The target was a hemerythrin domain-containing protein from Caulobacteraceae.

Target sequence: MAPSRAQVAETPDDLLSDPIAWLFAEHHRHRQFCDLMQRTSMATNYDEALLSWLLDFVVHELALHVLDEEEDLFPLMRARAQPEDDLDKVLTRLSGEHAKDLTRAAAVRRHLETCLRQQAPISRSNVRRRALESFAVQERSHLALENAVVLPIARLRLTERDLVELSNRLATRRGIARRPARRADPKIGAG

Starting nanobody, numbered sequentially along the chain: QVQLQESGGGLVQPGGSLRLSCTASESLEINLLNGWYRQISGKERELVARILNESGKPDYSDSVKGRFTITRDNTKNTVYLQMNSLKRGDTAVYYCNASAFIDGKWQSIWGQGTQVTVSS

In silico complex, binder last:
Amino acid sequence: MAPSRAQVAETPDDLLSDPIAWLFAEHHRHRQFCDLMQRTSMATNYDEALLSWLLDFVVHELALHVLDEEEDLFPLMRARAQPEDDLDKVLTRLSGEHAKDLTRAAAVRRHLETCLRQQAPISRSNVRRRALESFAVQERSHLALENAVVLPIARLRLTERDLVELSNRLATRRGIARRPARRADPKIGAG
Amino acid sequence: QVQLQESGGGLVQPGGSLRLSCTASESLEINLLNGWYRQISGKERELVARILNESGKPDYSDSVKGRFTITRDNTKNTVYLQMNSLKRGDTAVYYCNASAFIDGKWQSIWGQGTQVTVSS
């Protein structure tokens, strides 16, 4: 099946009411992006629109996701951590992986820009193909650790108020308007 | 260690313009976000504008949209805030911020602040 950006699902904005579920959905979207990047690296045809889309994603969406975690999620988790969580080592490792991922993403960006300038598929250069494959492999491993360890602990430890604050920060970072919760009934608990 | 230096503040009449600059003391190889915040006297610090890394996608508070423009020059390690159509309500200390990976961890770095005063 030919590579297509339709292989990467959009994360629904209304899922932000449950920010941990939203983050799981973002990890799924980023995993689909990694799969698409790897498939595109082997494709023999030149597809300018697809390469431009991959370029935009790797430069923009990855950076936003790293900020979601480094500025919003991880500090909240550290504030709520219990000794039995053994969280500090895992978060420190993941923070280092974010830096390495961004370094790899900068290289991938340059390869994609070169392909766009030359109107050539990635597969014509083994160096470029391997760079995209390496990024995809490392990012999948990174996301797997976050799904297996980080997000379950976040759901266990973050308070309702923490989750509302997280939702608001995630939405603001993306320019997504959020309506205040309104009910005809008595107010549902506050954090 | 890494420091951010703001400049370009000053006194200006309503309707005037100023350009703020924020320069990092070293090249920040991994720098995701630069932003401008302001503290109006008697209020908490608030976001004015921010810009993601080299992609250059800006984000603005509603109170400054259409009047302020944030740009980045990575070759000079500098972020700019062009402030046009200034109003008395823009009077504040303006702070520059960066989110960067330094010495093995992600850090939020703040400048010392620069005063902007809009007064006739």
């Amino acid at each position: 099946m030919a590579p297509s950006r339709a292989q990467v699902a959009e994360t629904p904005d209304d899922l932000l009411s449950d920010p941990i579920a939203w983050l799981f959905a973002e990890h799924h979207r980023h995993r689909q992006f990694c799969d698409l990047m790897q498939r595109t690296s082997m494709a023999t045809n030149y597809d300018e629109a697809l390469l431009s889309w991959l370029l935009d994603f790797v430069v923009h969406e990855l950076a936003l996701h790293v900020l979601d975690e480094e500025e919003d999620l991880f500090p909240l988790m550290r504030a709520r951590a219990q000794p039995e969580d053994d969280l500090d080592k895992v978060l420190t490792r993941l923070s280092g992986e974010h830096a390495k991922d961004l370094t790899r993403a900068a290289a991938v960006r340059r390869h994609l820009e070169t392909c766009l300038r030359q109107q050539a598929p990635i597969s014509r250069s083994n160096v470029r193909r391997r760079a995209l494959e390496s990024f995809a492999v490392q990012e999948r491993s990174h996301l797997a650790l976050e799904n297996a360890v980080v997000l379950p602990i976040a759901r266990l430890r973050l308070t309702e108020r923490d989750l509302v604050e997280l939702s608001n920060r995630l939405a603001t970072r993306r320019g997504i308007a959020r309506r205040p919760a309104r009910r005809a009934d008595p107010k549902i608990g506050a954090g | 260690q890494v420091q951010l230096q703001e400049s370009g503040g000053g006194l200006v009449q309503p309707g005037g313009s100023l350009r703020l600059s924020c320069t990092a003391s070293e090249s920040l190889e991994i720098n995701l976000l630069n932003g401008w915040y302001r503290q109006i006297s008697g209020k908490e610090r608030e976001l004015v504008a921010r810009i993601l890394n080299e992609s250059g996608k800006p984000d603005y508070s509603d109170s400054v949209k259409g009047r302020f423009t944030i740009t980045r020059d990575n070759t000079k390690n500098t972020v700019y805030l062009q402030m046009n159509s200034l109003k008395r309500g823009d009077t504040a200390v303006y702070y520059c911020n960066a989110s960067a990976f330094i010495d093995g961890k992600w850090q939020s770095i703040w400048g010392q602040g620069t005063q902007v005063t809009v007064s006739s």

All structures and binding changes were computed rather than measured, and reflect how a predictive model judged each variant's interface.

In the first step, the I30→V variant was predicted to bind the target worse and was dropped. Binder I30, in CDR1, had rested against target A99 and L102. Valine kept the branched shape with one carbon less, but the variant could not be placed reliably on the target, so the cause remained unclear.

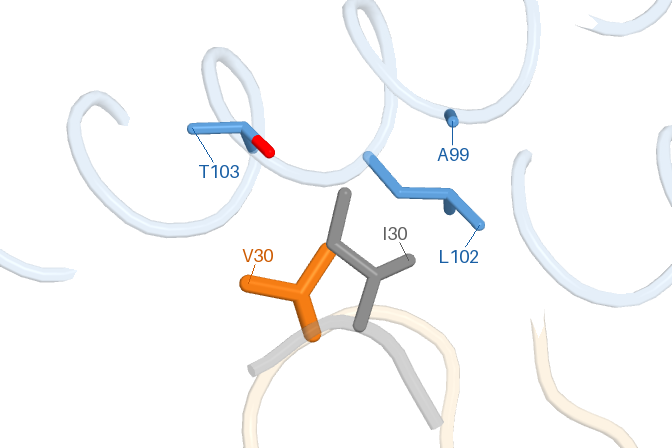
I30→V beside target A99, L102 and T103, with the old side chain in gray, the new one in orange and target residues in blue. Dashes in these pictures mark polar contacts in a single prediction; the text follows the consensus of the predictions, so the two can differ.

R50→E + F101→H weakened predicted affinity. In the parent, CDR2 residue R50 only grazed target T172 and R173, while CDR3 residue F101 lay against target A99. The pair reversed a charge at the rim and put a more polar ring on a nonpolar contact. No dependable complex emerged, and either mutation could have been responsible.

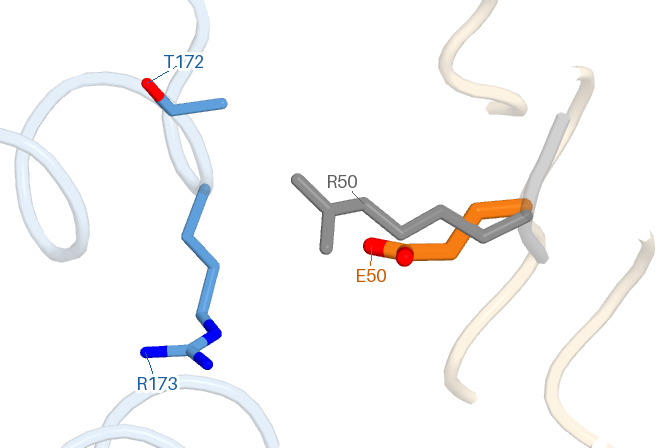
R50→E near target T172 and R173, with the variant overlaid on the parent's pose.

I30→F + D59→E gave a worse predicted binder. Phenylalanine brought a bulky ring to the contact with target A99 and L102, and glutamate lengthened a CDR2 side chain that had just reached target R173. Crowding at binder position 30 was plausible, although the variant's placement was too uncertain to show it.

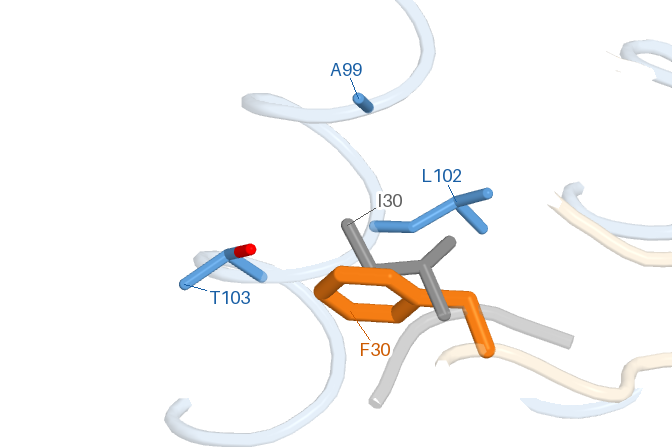
I30→F with target A99, L102 and T103.

The L33→I + F101→R variant was expected to bind less well and was set aside. Binder L33, in CDR1, had touched target L67, and binder F101 had covered target A99. Moving a branch toward the backbone and replacing a ring with a charged chain may each have suited these nonpolar contacts poorly; the new contacts could not be established.

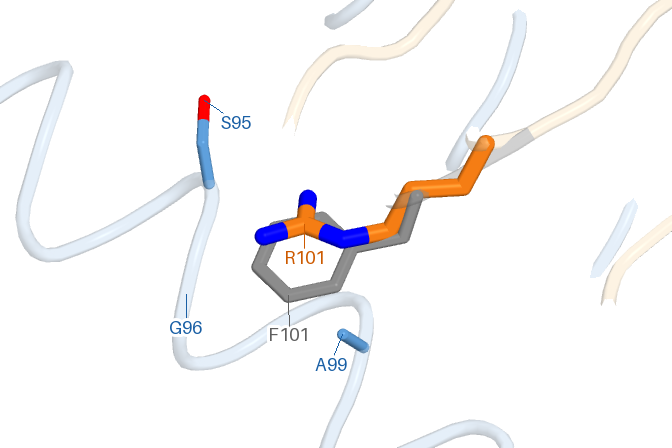
F101→R with target S95, G96 and A99.

L32→W + L52→F lowered the modelled affinity. CDR1 residue L32 had nestled among target A63, V66, L67 and L102, and CDR2 residue L52 had leaned on target H60 and L64. Both replacements were hydrophobic but larger, which suggested a problem of fit, though no trustworthy binding mode was found.

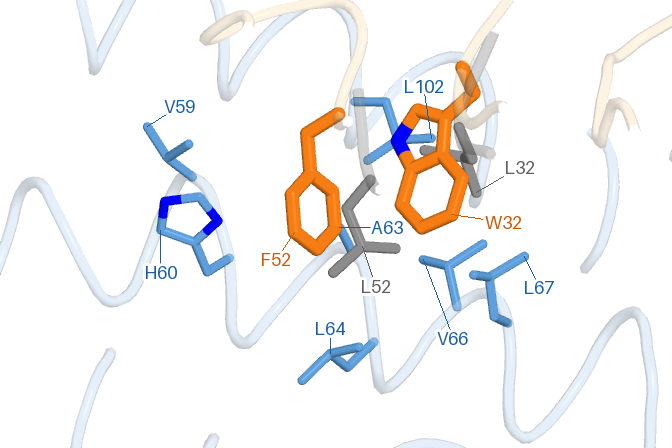
L32→W + L52→F with target V59, H60, A63, L64, V66, L67 and L102.

L32→H + F101→G made a poorer binder in the prediction. Histidine introduced polar atoms into the hydrophobic patch around binder L32, and glycine removed the ring that had met target A99. Either could have cost nonpolar packing, but the variant's position on the target was unresolved.

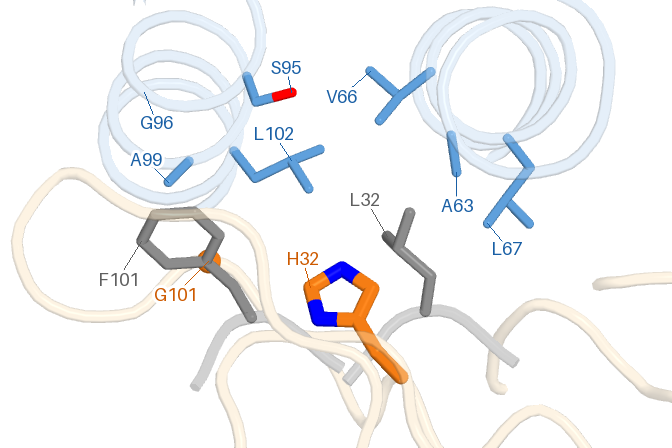
L32→H + F101→G with target A63, V66, L67, S95, G96, A99 and L102.

The N53→V variant was predicted to bind better and became the parent. Neither asparagine nor valine at this CDR2 position held a consistent contact with the target, so direct contacts did not explain the gain. A β-branched residue might have favored a loop shape that presented its neighbors more effectively.

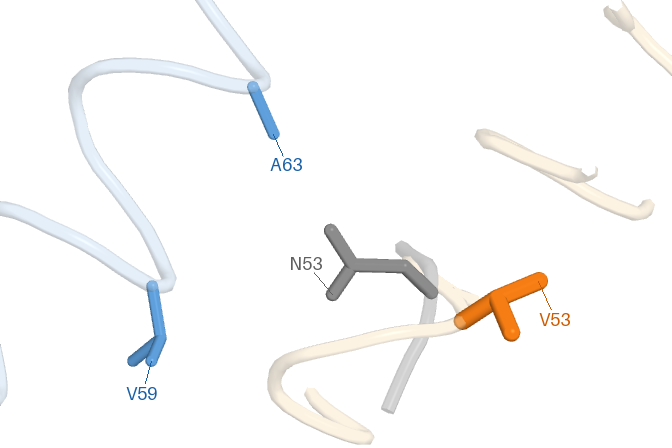
N53→V with target V59 and A63.

L32→P + L33→I sharply weakened predicted affinity relative to the new parent. Between them, the two binder leucines had covered target A63, V66, L67 and L102, whereas the variant had no well-defined placement. Proline's shorter reach and constrained backbone may have disturbed CDR1, although its effect could not be separated from that of the isoleucine.

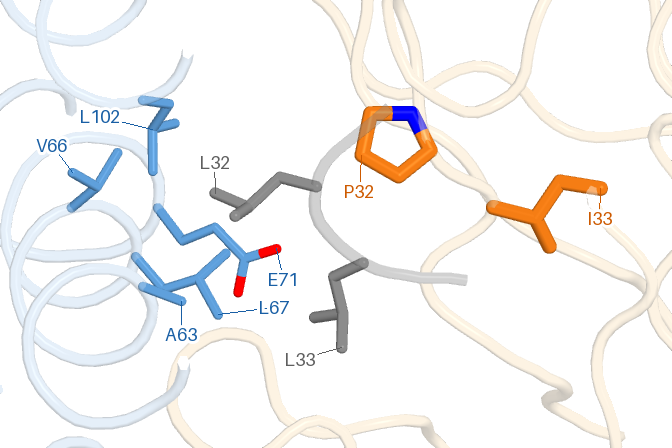
L32→P + L33→I overlaid on the parent's pose, with target A63, V66, L67, E71 and L102.

L32→M produced a far worse predicted binder, for which no reliable complex was obtained. Methionine resembles leucine in size and hydrophobicity but is unbranched and more flexible. This single mutation therefore suggested that the patch formed by target A63, V66, L67 and L102 depended on leucine's shape as well as its nonpolar character.

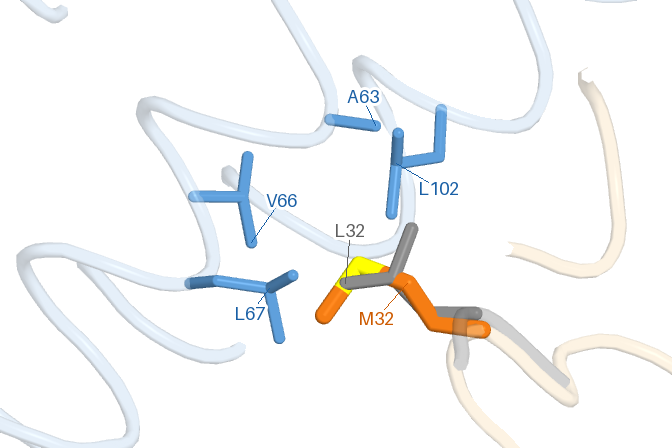
L32→M among target A63, V66, L67 and L102.

The L32→F + S55→G variant bound worse in the model and was discarded. The nanobody shifted, and neither mutated position kept a stable contact: binder residue 32 left its hydrophobic patch, and CDR2 residue 55 left target V59. Binder K57 also lost target H60. In exchange, binder R50 lay against target R173 and hydrogen-bonded to its backbone, and binder L52 reached target A63, but these gains apparently did not compensate.

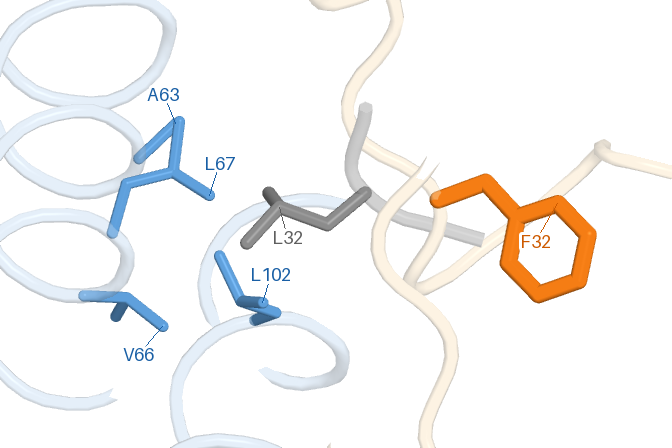
L32→F with target A63, V66, L67 and L102.

S55→T greatly reduced the computed affinity. Binder S55 had sat against target V59, and although threonine preserved the hydroxyl, the variant could not be positioned with any certainty. So large a penalty for an added methyl group suggested little spare room, or a loop conformation unsuited to β-branching.

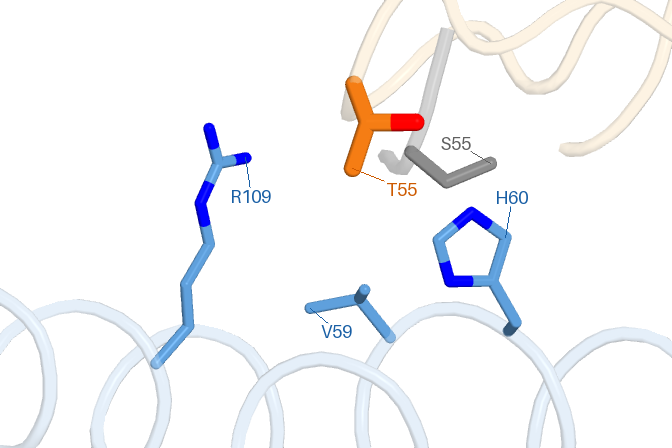
S55→T with target V59, H60 and R109.

L33→F + S99→P gave a much poorer predicted binder. In the parent, L33 met target L67, and CDR3 residue S99 hydrogen-bonded to target E71. Proline has neither a hydroxyl nor a backbone NH to donate to that carboxylate, and phenylalanine may have crowded target L67. Without a credible bound structure, both explanations remained tentative.

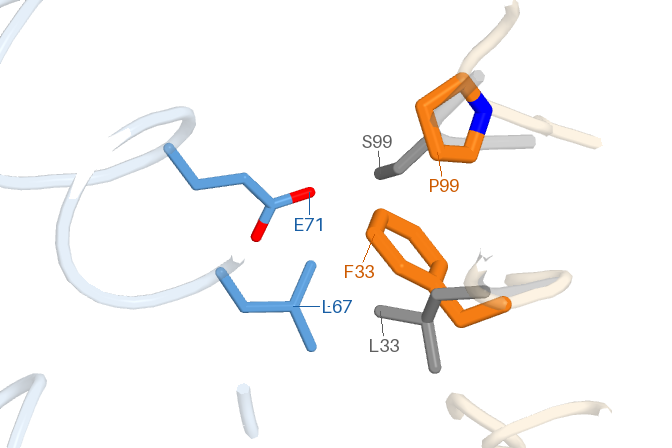
L33→F + S99→P with target L67 and E71.

The I30→M + S55→R variant was predicted to bind far worse and was dropped. A flexible chain replaced the isoleucine on target A99 and L102, and a long cation replaced the serine on target V59. The new contacts were undetermined. The loss was consistent with limited space at binder position 55, though methionine may have contributed.

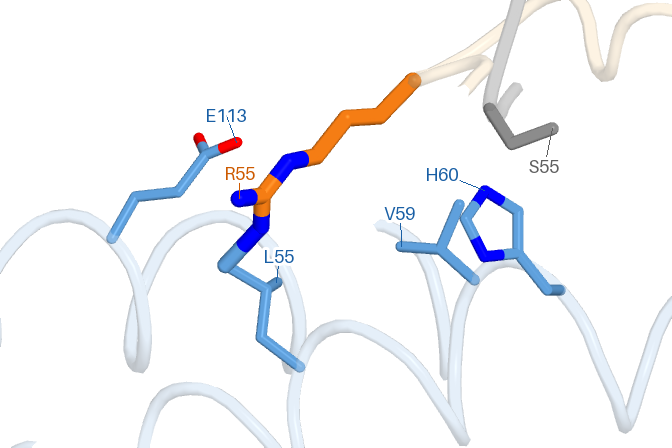
S55→R with target L55, V59, H60 and E113.

I30→H left predicted affinity about as it was, and the parent was retained. Histidine preserved the packing against target A99 and L102, extended it to target T103, and hydrogen-bonded to T103 and the A99 backbone. Meanwhile, binder L32 lost contact with target A63, and binder F101 with target G96. These losses, or the cost of stripping water from a polar ring, may have offset the new bonds.

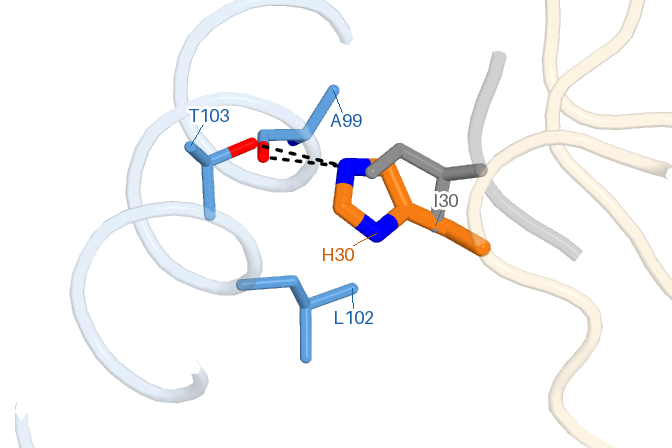
I30→H with target A99, L102 and T103.

I30→V + E54→L yielded a far better predicted binder, and both mutations were carried forward. Binder V30 still touched target A99 and L102. In CDR2, E54 had lain along target V59, A106 and R109, forming a salt bridge and a backbone hydrogen bond to R109. Binder L54 gave up those polar interactions but kept the packing, and CDR3 residue W106 gained a hydrogen bond to target E70.

Leucine plausibly suited this largely nonpolar surface better than a carboxylate did. The earlier setback with I30→V alone also pointed toward position 54, but that step used a different parent and E54→L was never tested separately, so the gain could be assigned only to the pair.

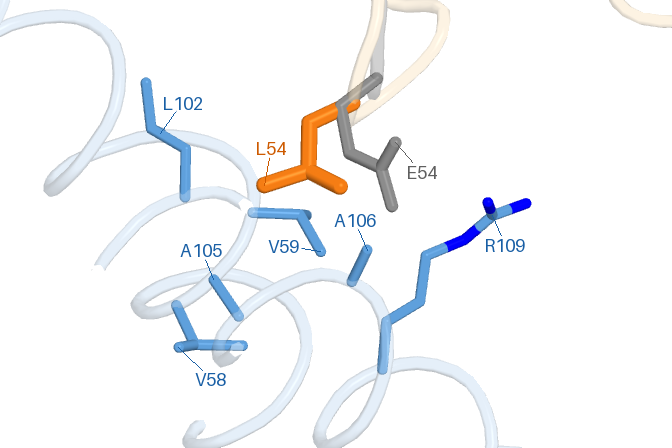
E54→L with target V58, V59, L102, A105, A106 and R109.

The L32→A variant was expected to bind far worse than this parent and was rejected. No convincing complex was found. Alanine's methyl group was probably too short to span target A63, V66, L67 and L102, again suggesting that this patch needed a close match in shape.

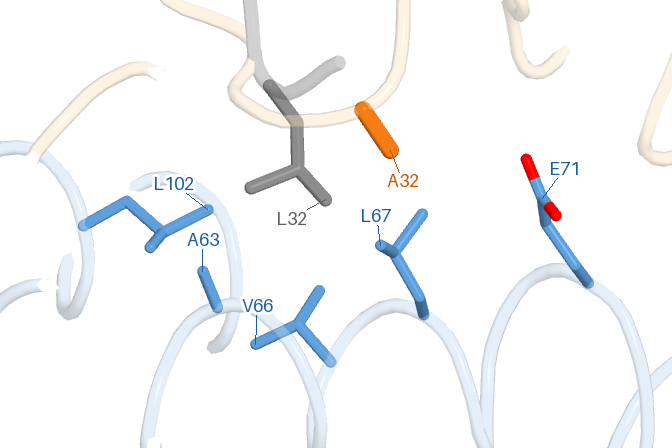
L32→A overlaid on the parent's pose, with target A63, V66, L67, E71 and L102.

L28→I + F101→Y improved predicted affinity, and the variant became the parent. CDR1 position 28 had no persistent target contact before or after, and binder Y101 covered target G96 and A99 just as phenylalanine had. These small residues leave room for a flat ring to lie against the helix, but the unchanged contacts did not reveal why the pair helped or which mutation mattered.

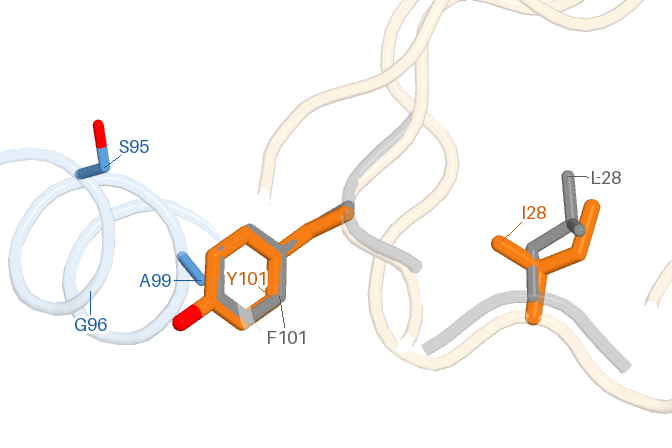
L28→I + F101→Y with target S95, G96 and A99.

S55→W made a far worse predicted binder and was not kept. Tryptophan maintained the contact with target V59 and added target H60, but binder K57 lost its salt bridge to target D56. The large ring may have displaced this part of CDR2, in keeping with the other unfavorable variants that enlarged position 55.

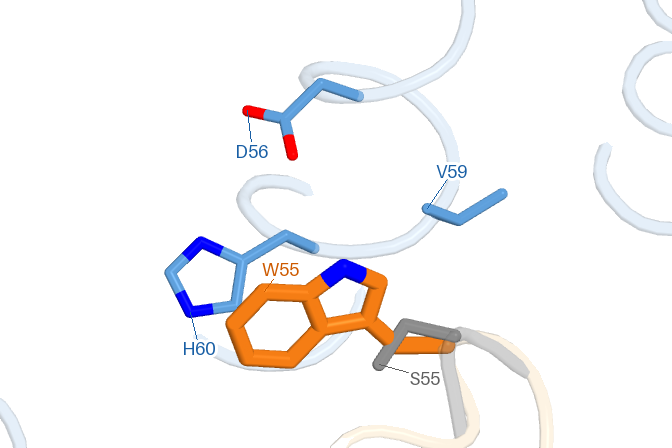
S55→W with target D56, V59 and H60.

The best design overall carried L28→I + I30→V + N53→V + E54→L + F101→Y. Its interface was modelled with confidence, and it was predicted to bind far better than the starting nanobody.

Final sequence: QVQLQESGGGLVQPGGSLRLSCTASESIEVNLLNGWYRQISGKERELVARILVLSGKPDYSDSVKGRFTITRDNTKNTVYLQMNSLKRGDTAVYYCNASAYIDGKWQSIWGQGTQVTVSS

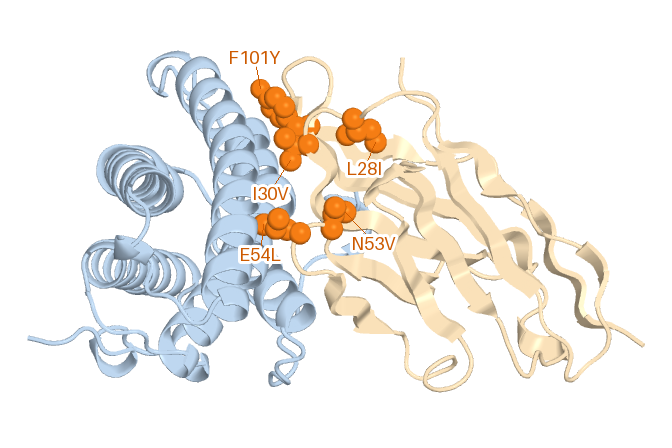
The final complex, with the target in pale blue, the binder in pale orange and side chains that differ from the start as orange spheres.

Taken together, the predictions favored closely fitted nonpolar side chains on the target's helices. In CDR1, they favored L32 against target A63, V66, L67 and L102; every variant that replaced it fared worse, whether the substitute was smaller, larger, polar or merely more flexible. Binder L33 supported it on target L67, although its replacements were tested only in pairs. Binder position 30, over target A99 and L102, accepted isoleucine or histidine, while valine was favorable only in a combination.

In CDR2, the preferred arrangement placed L52 on target A63, valine at the noncontacting position 53, and L54 on target V59 and A106, with its backbone hydrogen-bonded to target R109 in the final model. A small serine at binder position 55 met target V59, and binder K57 lay against target H60 while pairing with target D56.

In CDR3, the favored design had S99 hydrogen-bonded to target E71 and an aromatic Y101 over target G96 and A99. Binder W106, which was never varied, spread across target V66, E70, S95, H98, A99 and L102 and hydrogen-bonded to E70 and the S95 backbone. The predictions argued most clearly against replacing binder L32 or enlarging binder S55 and, on the weaker evidence of paired mutations, against prolines at the interface or a charged, small or strongly polar residue at binder position 101.